# Refining a minibinder against a Methylobacterium nucleotidyltransferase

The starting design was an 81-residue minibinder that laid two of its three helices against a largely helical face of a Methylobacterium nucleotidyltransferase. All structures and binding changes here came from a model's predictions and were not measured.

Target sequence: MSAETAIEILDSTFDLFKAMGSGIDLDLQWLEIAKRLQRVRAEARWSADLDFIAVKLKAHAAFYAGTYRRPSGPEPIDAAMARHLDEVVRHYSLLRAHLEQQLPAR

Starting design: MSEEEKEYLLEGIEYFLMKVDRKIENGEITERIIELFDELIETLFEFMKSEDEKLAEELKKRIKKLIKKISKKIEEYKKSQ

In silico complex, binder last:
Amino acid sequence: MSAETAIEILDSTFDLFKAMGSGIDLDLQWLEIAKRLQRVRAEARWSADLDFIAVKLKAHAAFYAGTYRRPSGPEPIDAAMARHLDEVVRHYSLLRAHLEQQLPAR
Amino acid sequence: MSEEEKEYLLEGIEYFLMKVDRKIENGEITERIIELFDELIETLFEFMKSEDEKLAEELKKRIKKLIKKISKKIEEYKKSQ
């Protein structure tokens, strides 16, 4: 296990989240996000603090996946969805920062 | 997290579960859909454990009812295999 690998997996997870709604099944995309977060957990030293951040990330992403509407053309997400998107970004950044603290000194 | 944010998040999980219920009702009951359901439940319980409060009791009752409904349909499907 290594924090470098955990960060790589986490970054790929966030890339998958950013691709949500691009015409792929949102339910399966969310499931893959949840599975990748379990892989991040397996690759890093894990604590209750990290678990709390990851659960919130999953839960906010679930709100987005569960309420996403497919417009006939590109339309902005509503204010509630925008707020939950911001929360996904925030929790990804927090989780990433904690994993960075596990990297070897340079 | 504010009580409104927690309520919003629970509503999102409810909507997601309603989507799962509809897929099953339409005959789309697969190993992937069952896995999705199990992961949603796990995420909900982990969130509720970390935010354990009285908030949104009516919403929690609706979600529990929906989970029970979906679980029964999955159980009936497994018996028919």
């Amino acid at each position: 296990m290594s924090a470098e690998t955990a960060i790589e997996i986490l970054d790929s997870t966030f890339d998958l989240f950013k691709a949500m709604g691009s015409g792929i099944d949102l339910d399966l995309q969310w499931l893959e996000i949840a599975k990748r977060l379990q892989r991040v957990r397996a690759e890093a030293r894990w604590s209750a603090d990290l678990d709390f951040i990851a659960v919130k990330l999953k839960a906010h992403a679930a709100f987005y996946a569960g309420t996403y509407r497919r417009p006939s053309g590109p339309e902005p997400i509503d204010a509630a969805m925008a707020r939950h998107l911001d929360e996904v970004v925030r929790h990804y950044s927090l989780l990433r920062a904690h994993l960075e603290q596990q990297l070897p000194a340079r | 997290m504010s009580e409104e944010e927690k309520e919003y998040l629970l509503e999102g999980i409810e909507y997601f579960l309603m989507k799962v219920d509809r897929k099953i009702e339409n005959g789309e009951i697969t190993e992937r859909i069952i896995e999705l359901f199990d992961e949603l439940i796990e995420t909900l319980f982990e969130f509720m454990k970390s935010e354990d409060e009285k908030l949104a009791e009516e919403l929690k009752k609706r979600i529990k009812k929906l989970i029970k409904k979906i679980s029964k349909k999955i159980e009936e499907y497994k018996k028919s295999q």

On the binder's first helix, F16 nestled among target D27, W30, A62, A65 and G66, while K19 and K23 paired with target aspartates. On its second, L36, E39, L40 and T43 gathered around target W30, and glutamates reached target K35 and K58.

## Trial 1

Changing Y to F at position 8 and F to T at position 47 probably weakened binding, according to the prediction. Binder Y8 had rested against target F63, A80 and H84, while F47 had grazed target V55. The variant could not be placed reliably, leaving the cause unclear.

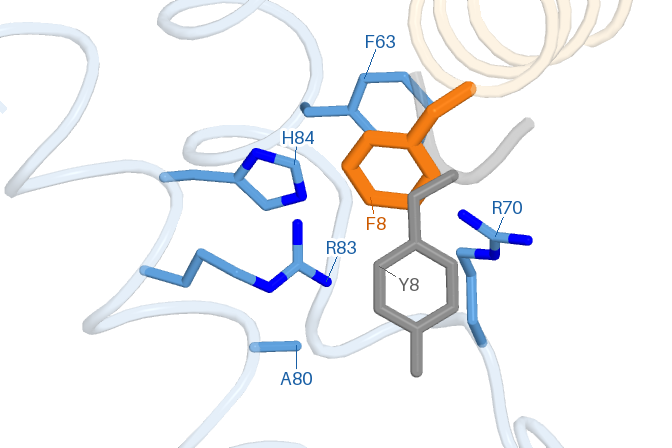
Y to F at position 8 (old side chain gray, new orange), with target F63, R70, A80, R83 and H84 in blue. Only one of the repeated predictions is pictured each time, with dashes for its possible hydrogen bonds; the text counts only contacts that most of the models share.

## Trial 2

With Y to L at position 8 and K to R at position 23, the predicted advantage over the starting design went strongly to the variant. The smaller leucine only brushed target F63, R83 and H84, while arginine kept the salt bridges to target D25 and D27. Less bulk or arginine's broader charged group may have helped. This became the working design.

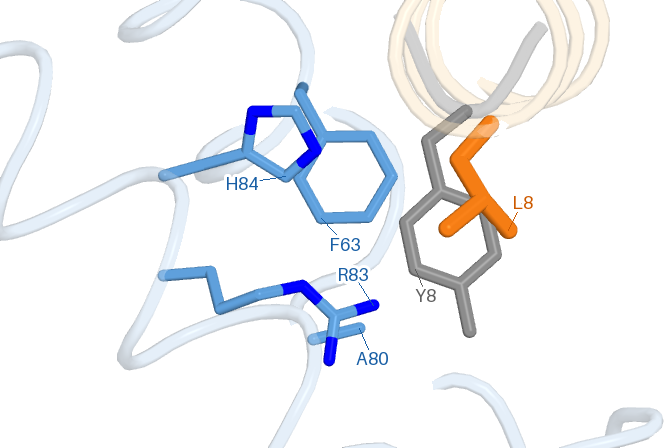
Y to L at position 8, with target F63, A80, R83 and H84.

## Trial 3

Changing L to F at position 9 and G to I at position 12 strongly disfavored predicted binding. Binder L9 had lain against target A59, H60 and H84, with G12 skimming target F63, G66 and T67. No dependable pose emerged, but larger side chains may have crowded this close approach.

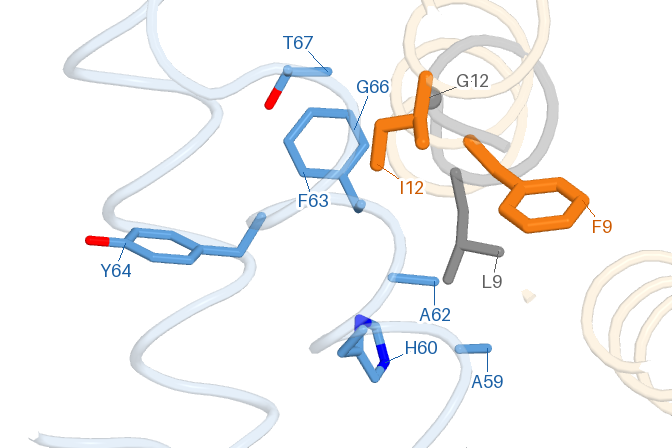
L to F at position 9 and G to I at position 12, overlaid on the earlier pose near target A59, H60, F63 and G66.

## Trial 4

With F to W at position 16 and T to W at position 43, predicted affinity came out far behind the working design. Both original residues had touched target W30. Two bulky indole rings may not have fitted there, though the variant's placement was uncertain.

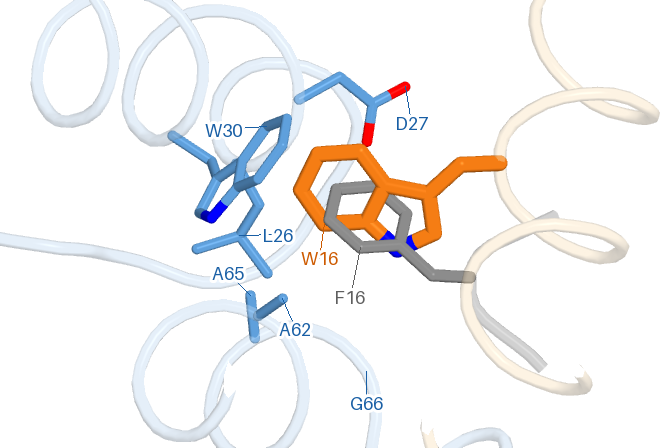
F to W at position 16, with target D27, W30, A62, A65 and G66.

## Trial 5

With L to G at position 9 and F to Q at position 16, the binder was predicted to underperform the working design. Glycine barely reached target A59 and H60, glutamine retained only target A62, and the binder shifted. Losing hydrophobic surface likely loosened the first helix.

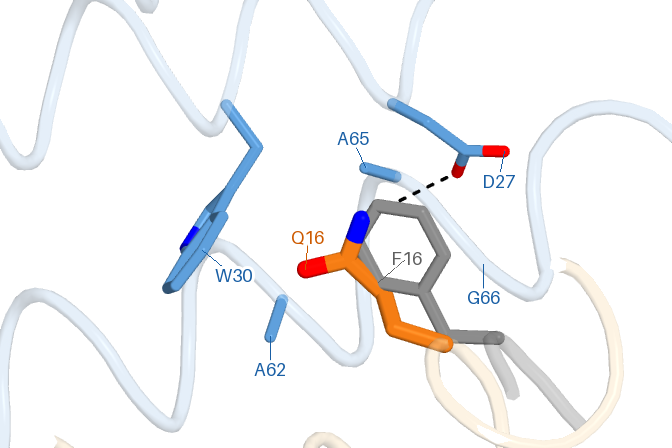
F to Q at position 16, with target D27, W30, A62, A65 and G66.

## Trial 6

Following L to F at position 8 and E to K at position 75, predicted binding was reduced. Binder position 75, on the third helix, made no lasting contact. The new ring pressed more fully against target F63, R83 and H84, but binder L9, F16 and K19 each lost a contact, suggesting that extra packing here cost packing elsewhere.

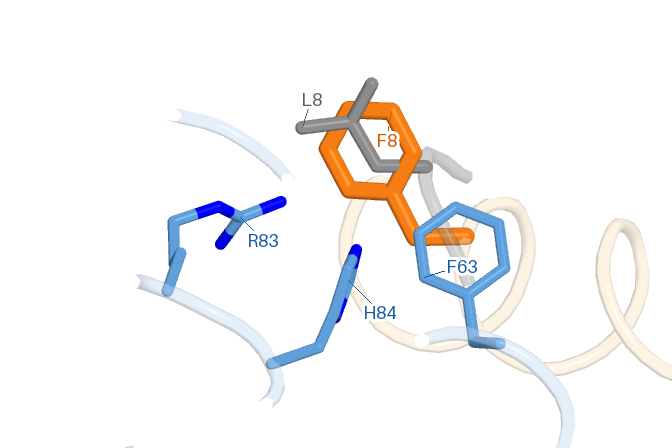
L to F at position 8, with target F63, R83 and H84.

## Trial 7

Changing E to L at position 35 and L to F at position 36 was predicted to leave binding much weaker. Leucine could not keep the salt bridge to target K35, and phenylalanine held target D27 and W30 but lost L31. Either loss could have mattered.

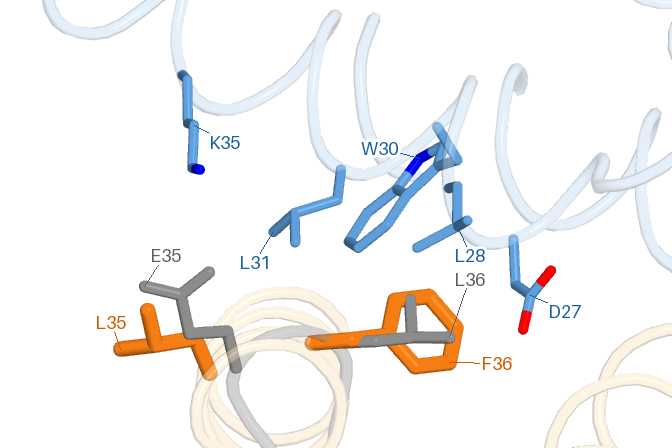
E to L at position 35 and L to F at position 36, with target D27, W30, L31 and K35.

## Trial 8

For F to L at position 16 and K to S at position 19, the predicted advantage lay heavily with the working design. Binder K19 had formed a salt bridge with target D27 and a hydrogen bond to the backbone of target A65. Neither shorter replacement held a steady contact, and the binder sat differently.

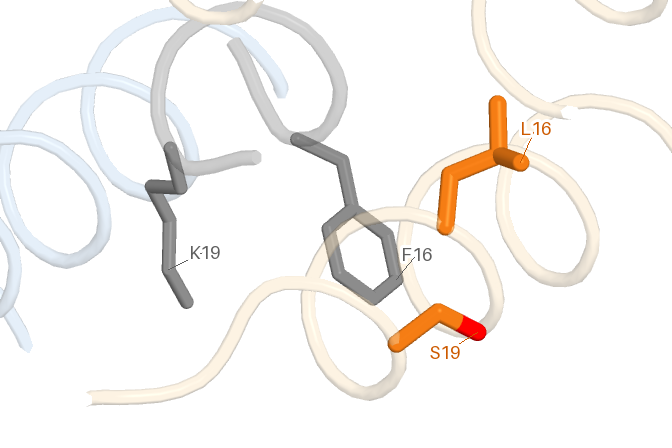
F to L at position 16 and K to S at position 19, with the old binder overlaid on the new pose.

## Trial 9

Changing L to Y at position 8 and F to G at position 16 weighed heavily against predicted binding. No reliable pose emerged. Glycine removed the ring that had met target W30 and may also have destabilized the helix.

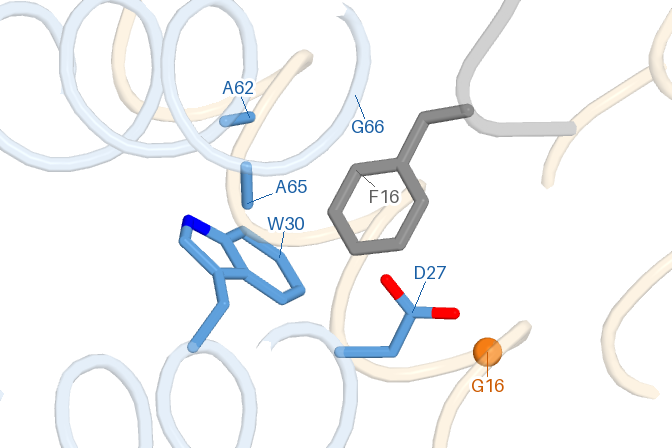
F to G at position 16, overlaid on the earlier pose near target D27, W30 and A62.

## Trial 10

With F to I at position 16 and L to P at position 40, computed affinity fell far behind the working design. Both original residues had leaned on target W30. The variant had no trustworthy placement, but branched isoleucine poorly mimics a flat ring, and proline may have disrupted the second helix.

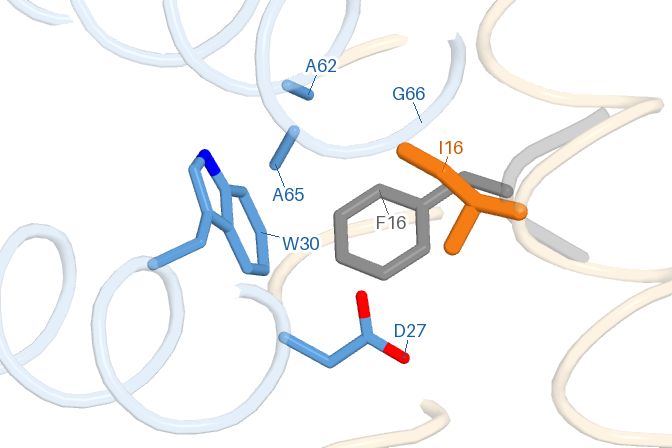
F to I at position 16, overlaid on the earlier pose near target D27, W30 and A62.

## Trial 11

With E to L at position 4 and I to V at position 33, the modelled binder appeared to underperform the working design. Position 4 had no stable contact either way, and valine lost a light touch on target L28. Binder K19 also lost its salt bridge to target D27, so the cost may have been indirect.

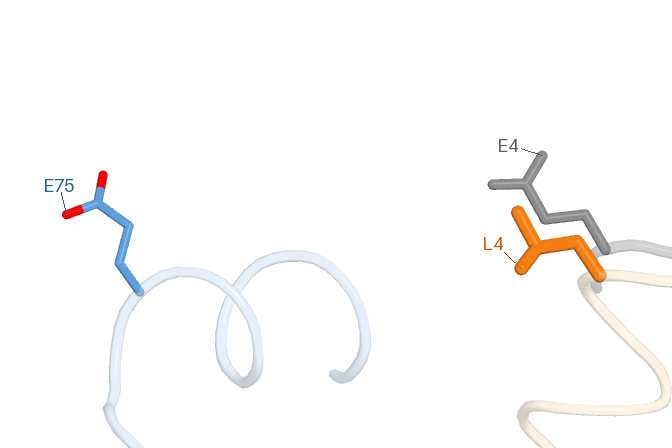
E to L at position 4, with target E75.

## Trial 12

Following T to M at position 43 and F to V at position 47, predicted binding dropped sharply. Both original residues had touched target A59, and neither replacement did. The binder shifted, perhaps because longer methionine and shorter valine no longer matched the surface around that small alanine.

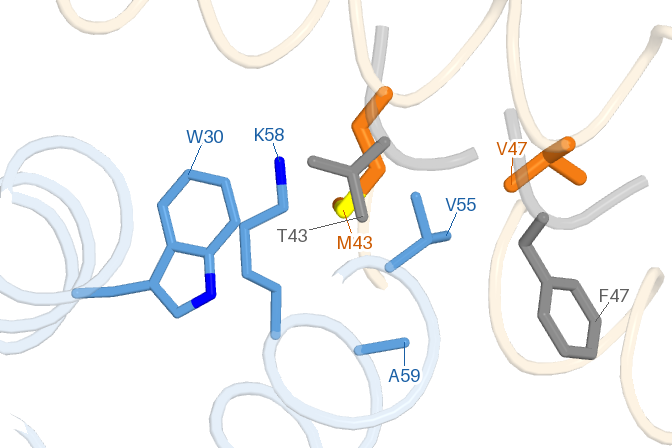
T to M at position 43 and F to V at position 47, with target W30, V55, K58 and A59.

## Trial 13

Changing K to V at position 6 and R to K at position 32 probably tightened binding, according to the prediction. Position 6 made no lasting contact before or after. Binder K32 settled against target L28, a possible source of the gain, though it remained near the like charge of target K35. Both changes joined the working design.

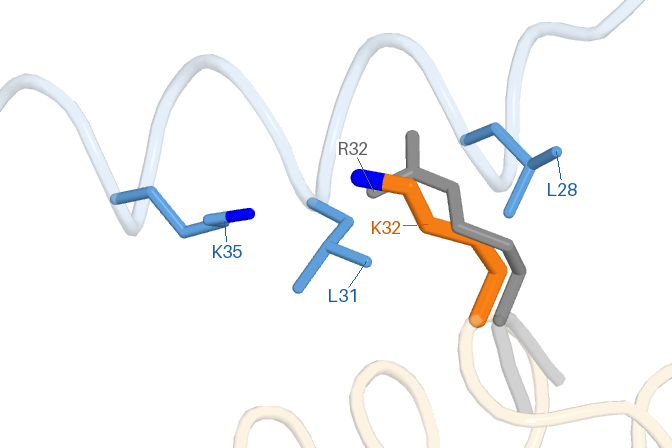
R to K at position 32, with target L28, L31 and K35.

## Trial 14

Against I to F at position 33 and E to Q at position 39, the working design held a large predicted advantage. Neutral glutamine still lay against target W30, L31 and A34 but lost the salt bridge to K58, while phenylalanine merely grazed target D27. Either the missing charge or the added bulk could have been responsible.

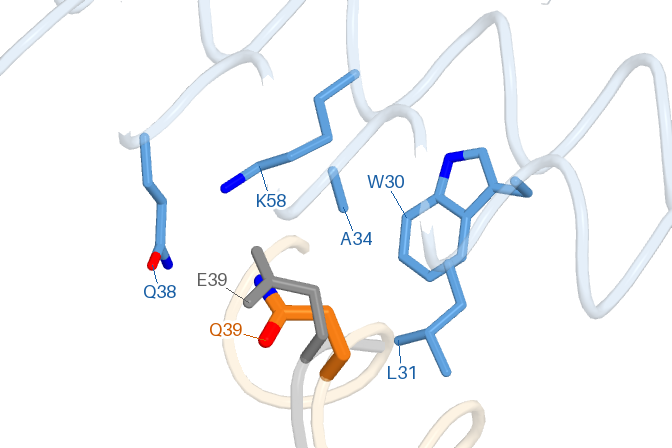
E to Q at position 39, with target W30, L31, A34, Q38 and K58.

## Trial 15

Changing F to L at position 16 and L to M at position 40 disfavored predicted binding. Both replacements still touched target W30, but leucine missed target G66, and binder K19 lost its pairing with target D27. Hydrophobic character alone seemed insufficient to preserve the fit.

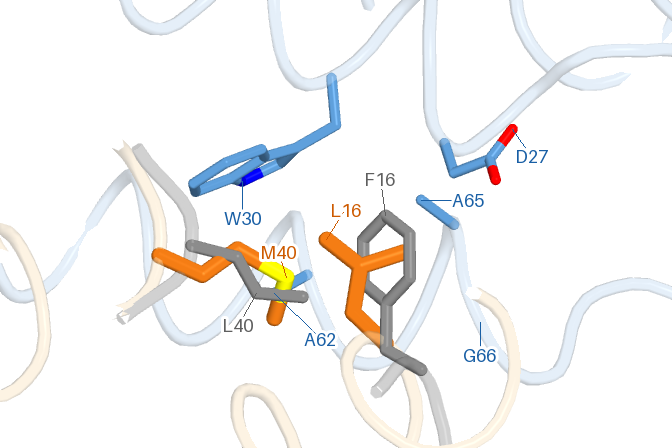
F to L at position 16 and L to M at position 40, with target D27, W30, A62, A65 and G66.

## Trial 16

With L to Q at position 9 and F to Y at position 16, predicted affinity trailed the working design by far. Tyrosine kept the ring's contacts and added a hydrogen bond to the backbone of target D27. Glutamine left target A59, H60 and H84 for F63. Losing leucine or burying a hydroxyl may have outweighed the new bond.

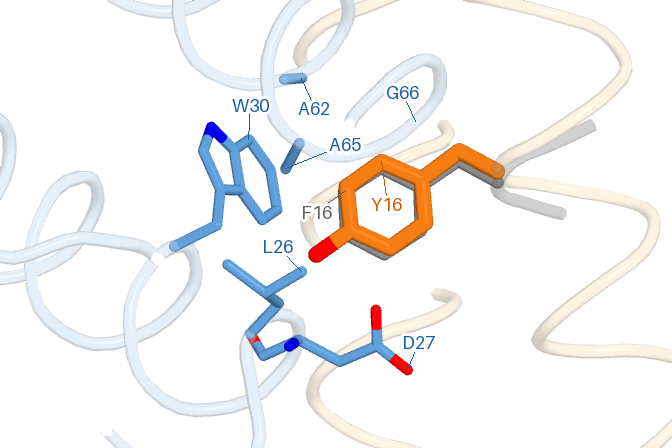
F to Y at position 16, with target L26, D27, W30, A62, A65 and G66.

## Trial 17

With Y to P at position 15 and F to N at position 16, the binder was expected to fall well short of the working design. Binder Y15 had rested on target G66 and R70. Both positions lost their contacts and the binder adopted another pose, plausibly because two rings vanished and proline strained the helix.

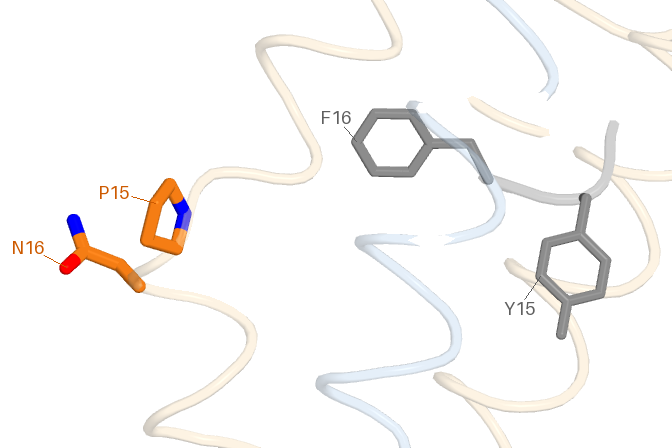
Y to P at position 15 and F to N at position 16, with the old binder overlaid on the new pose.

## Trial 18

Following F to H at position 16 and K to R at position 32, predicted binding was greatly reduced. Arginine still lay against target L28, but histidine retained only target G66. Its smaller, more polar ring probably suited this largely nonpolar patch poorly, though its effect was not isolated.

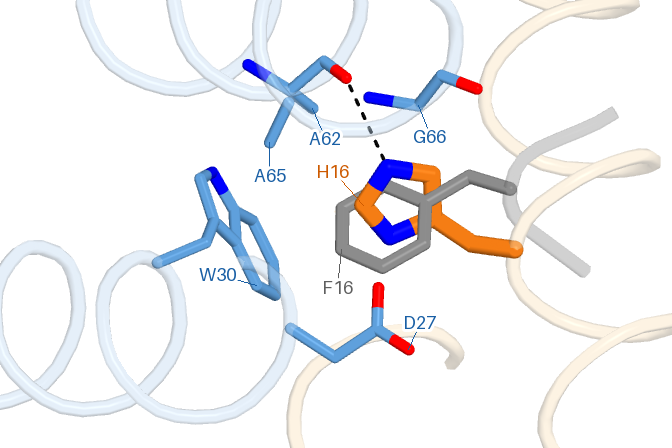
F to H at position 16, with target D27, W30, A62, A65 and G66.

## The final design and what the target wants

The best design came from trial 13, with predicted binding far above the start. It carried K to V at position 6, Y to L at position 8, K to R at position 23 and R to K at position 32.

Final design: MSEEEVELLLEGIEYFLMKVDRRIENGEITEKIIELFDELIETLFEFMKSEDEKLAEELKKRIKKLIKKISKKIEEYKKSQ

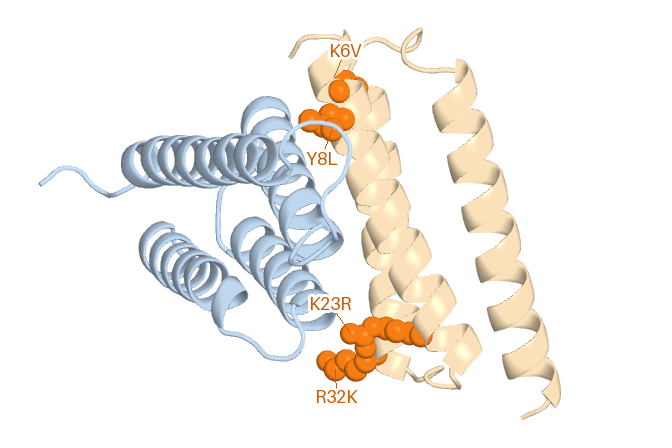
The final complex, with the target pale blue, the binder pale orange and side chains that differ from the start as orange spheres.

Because changes came in pairs, preferences at single positions remain inferences. The predictions favored a closely fitted hydrophobic center, with binder F16, L36, L40 and a compact T43 around target W30, and binder L9 and F47 against target A59. Every variant that replaced F16 fared worse. At binder position 8, leucine seemed preferable to an aromatic ring despite touching less.

Around that center, the predictions favored complementary charges: binder K19 and R23 at the acidic patch of target D25 and D27, and binder E35 and E39 facing target K35 and K58. Binder K32 was an exception, lying against target L28 despite a nearby like charge. The predictions argued against helical prolines, added bulk at binder positions 12, 36 and 43, polar replacements at 9 and 16, and giving up those salt bridges.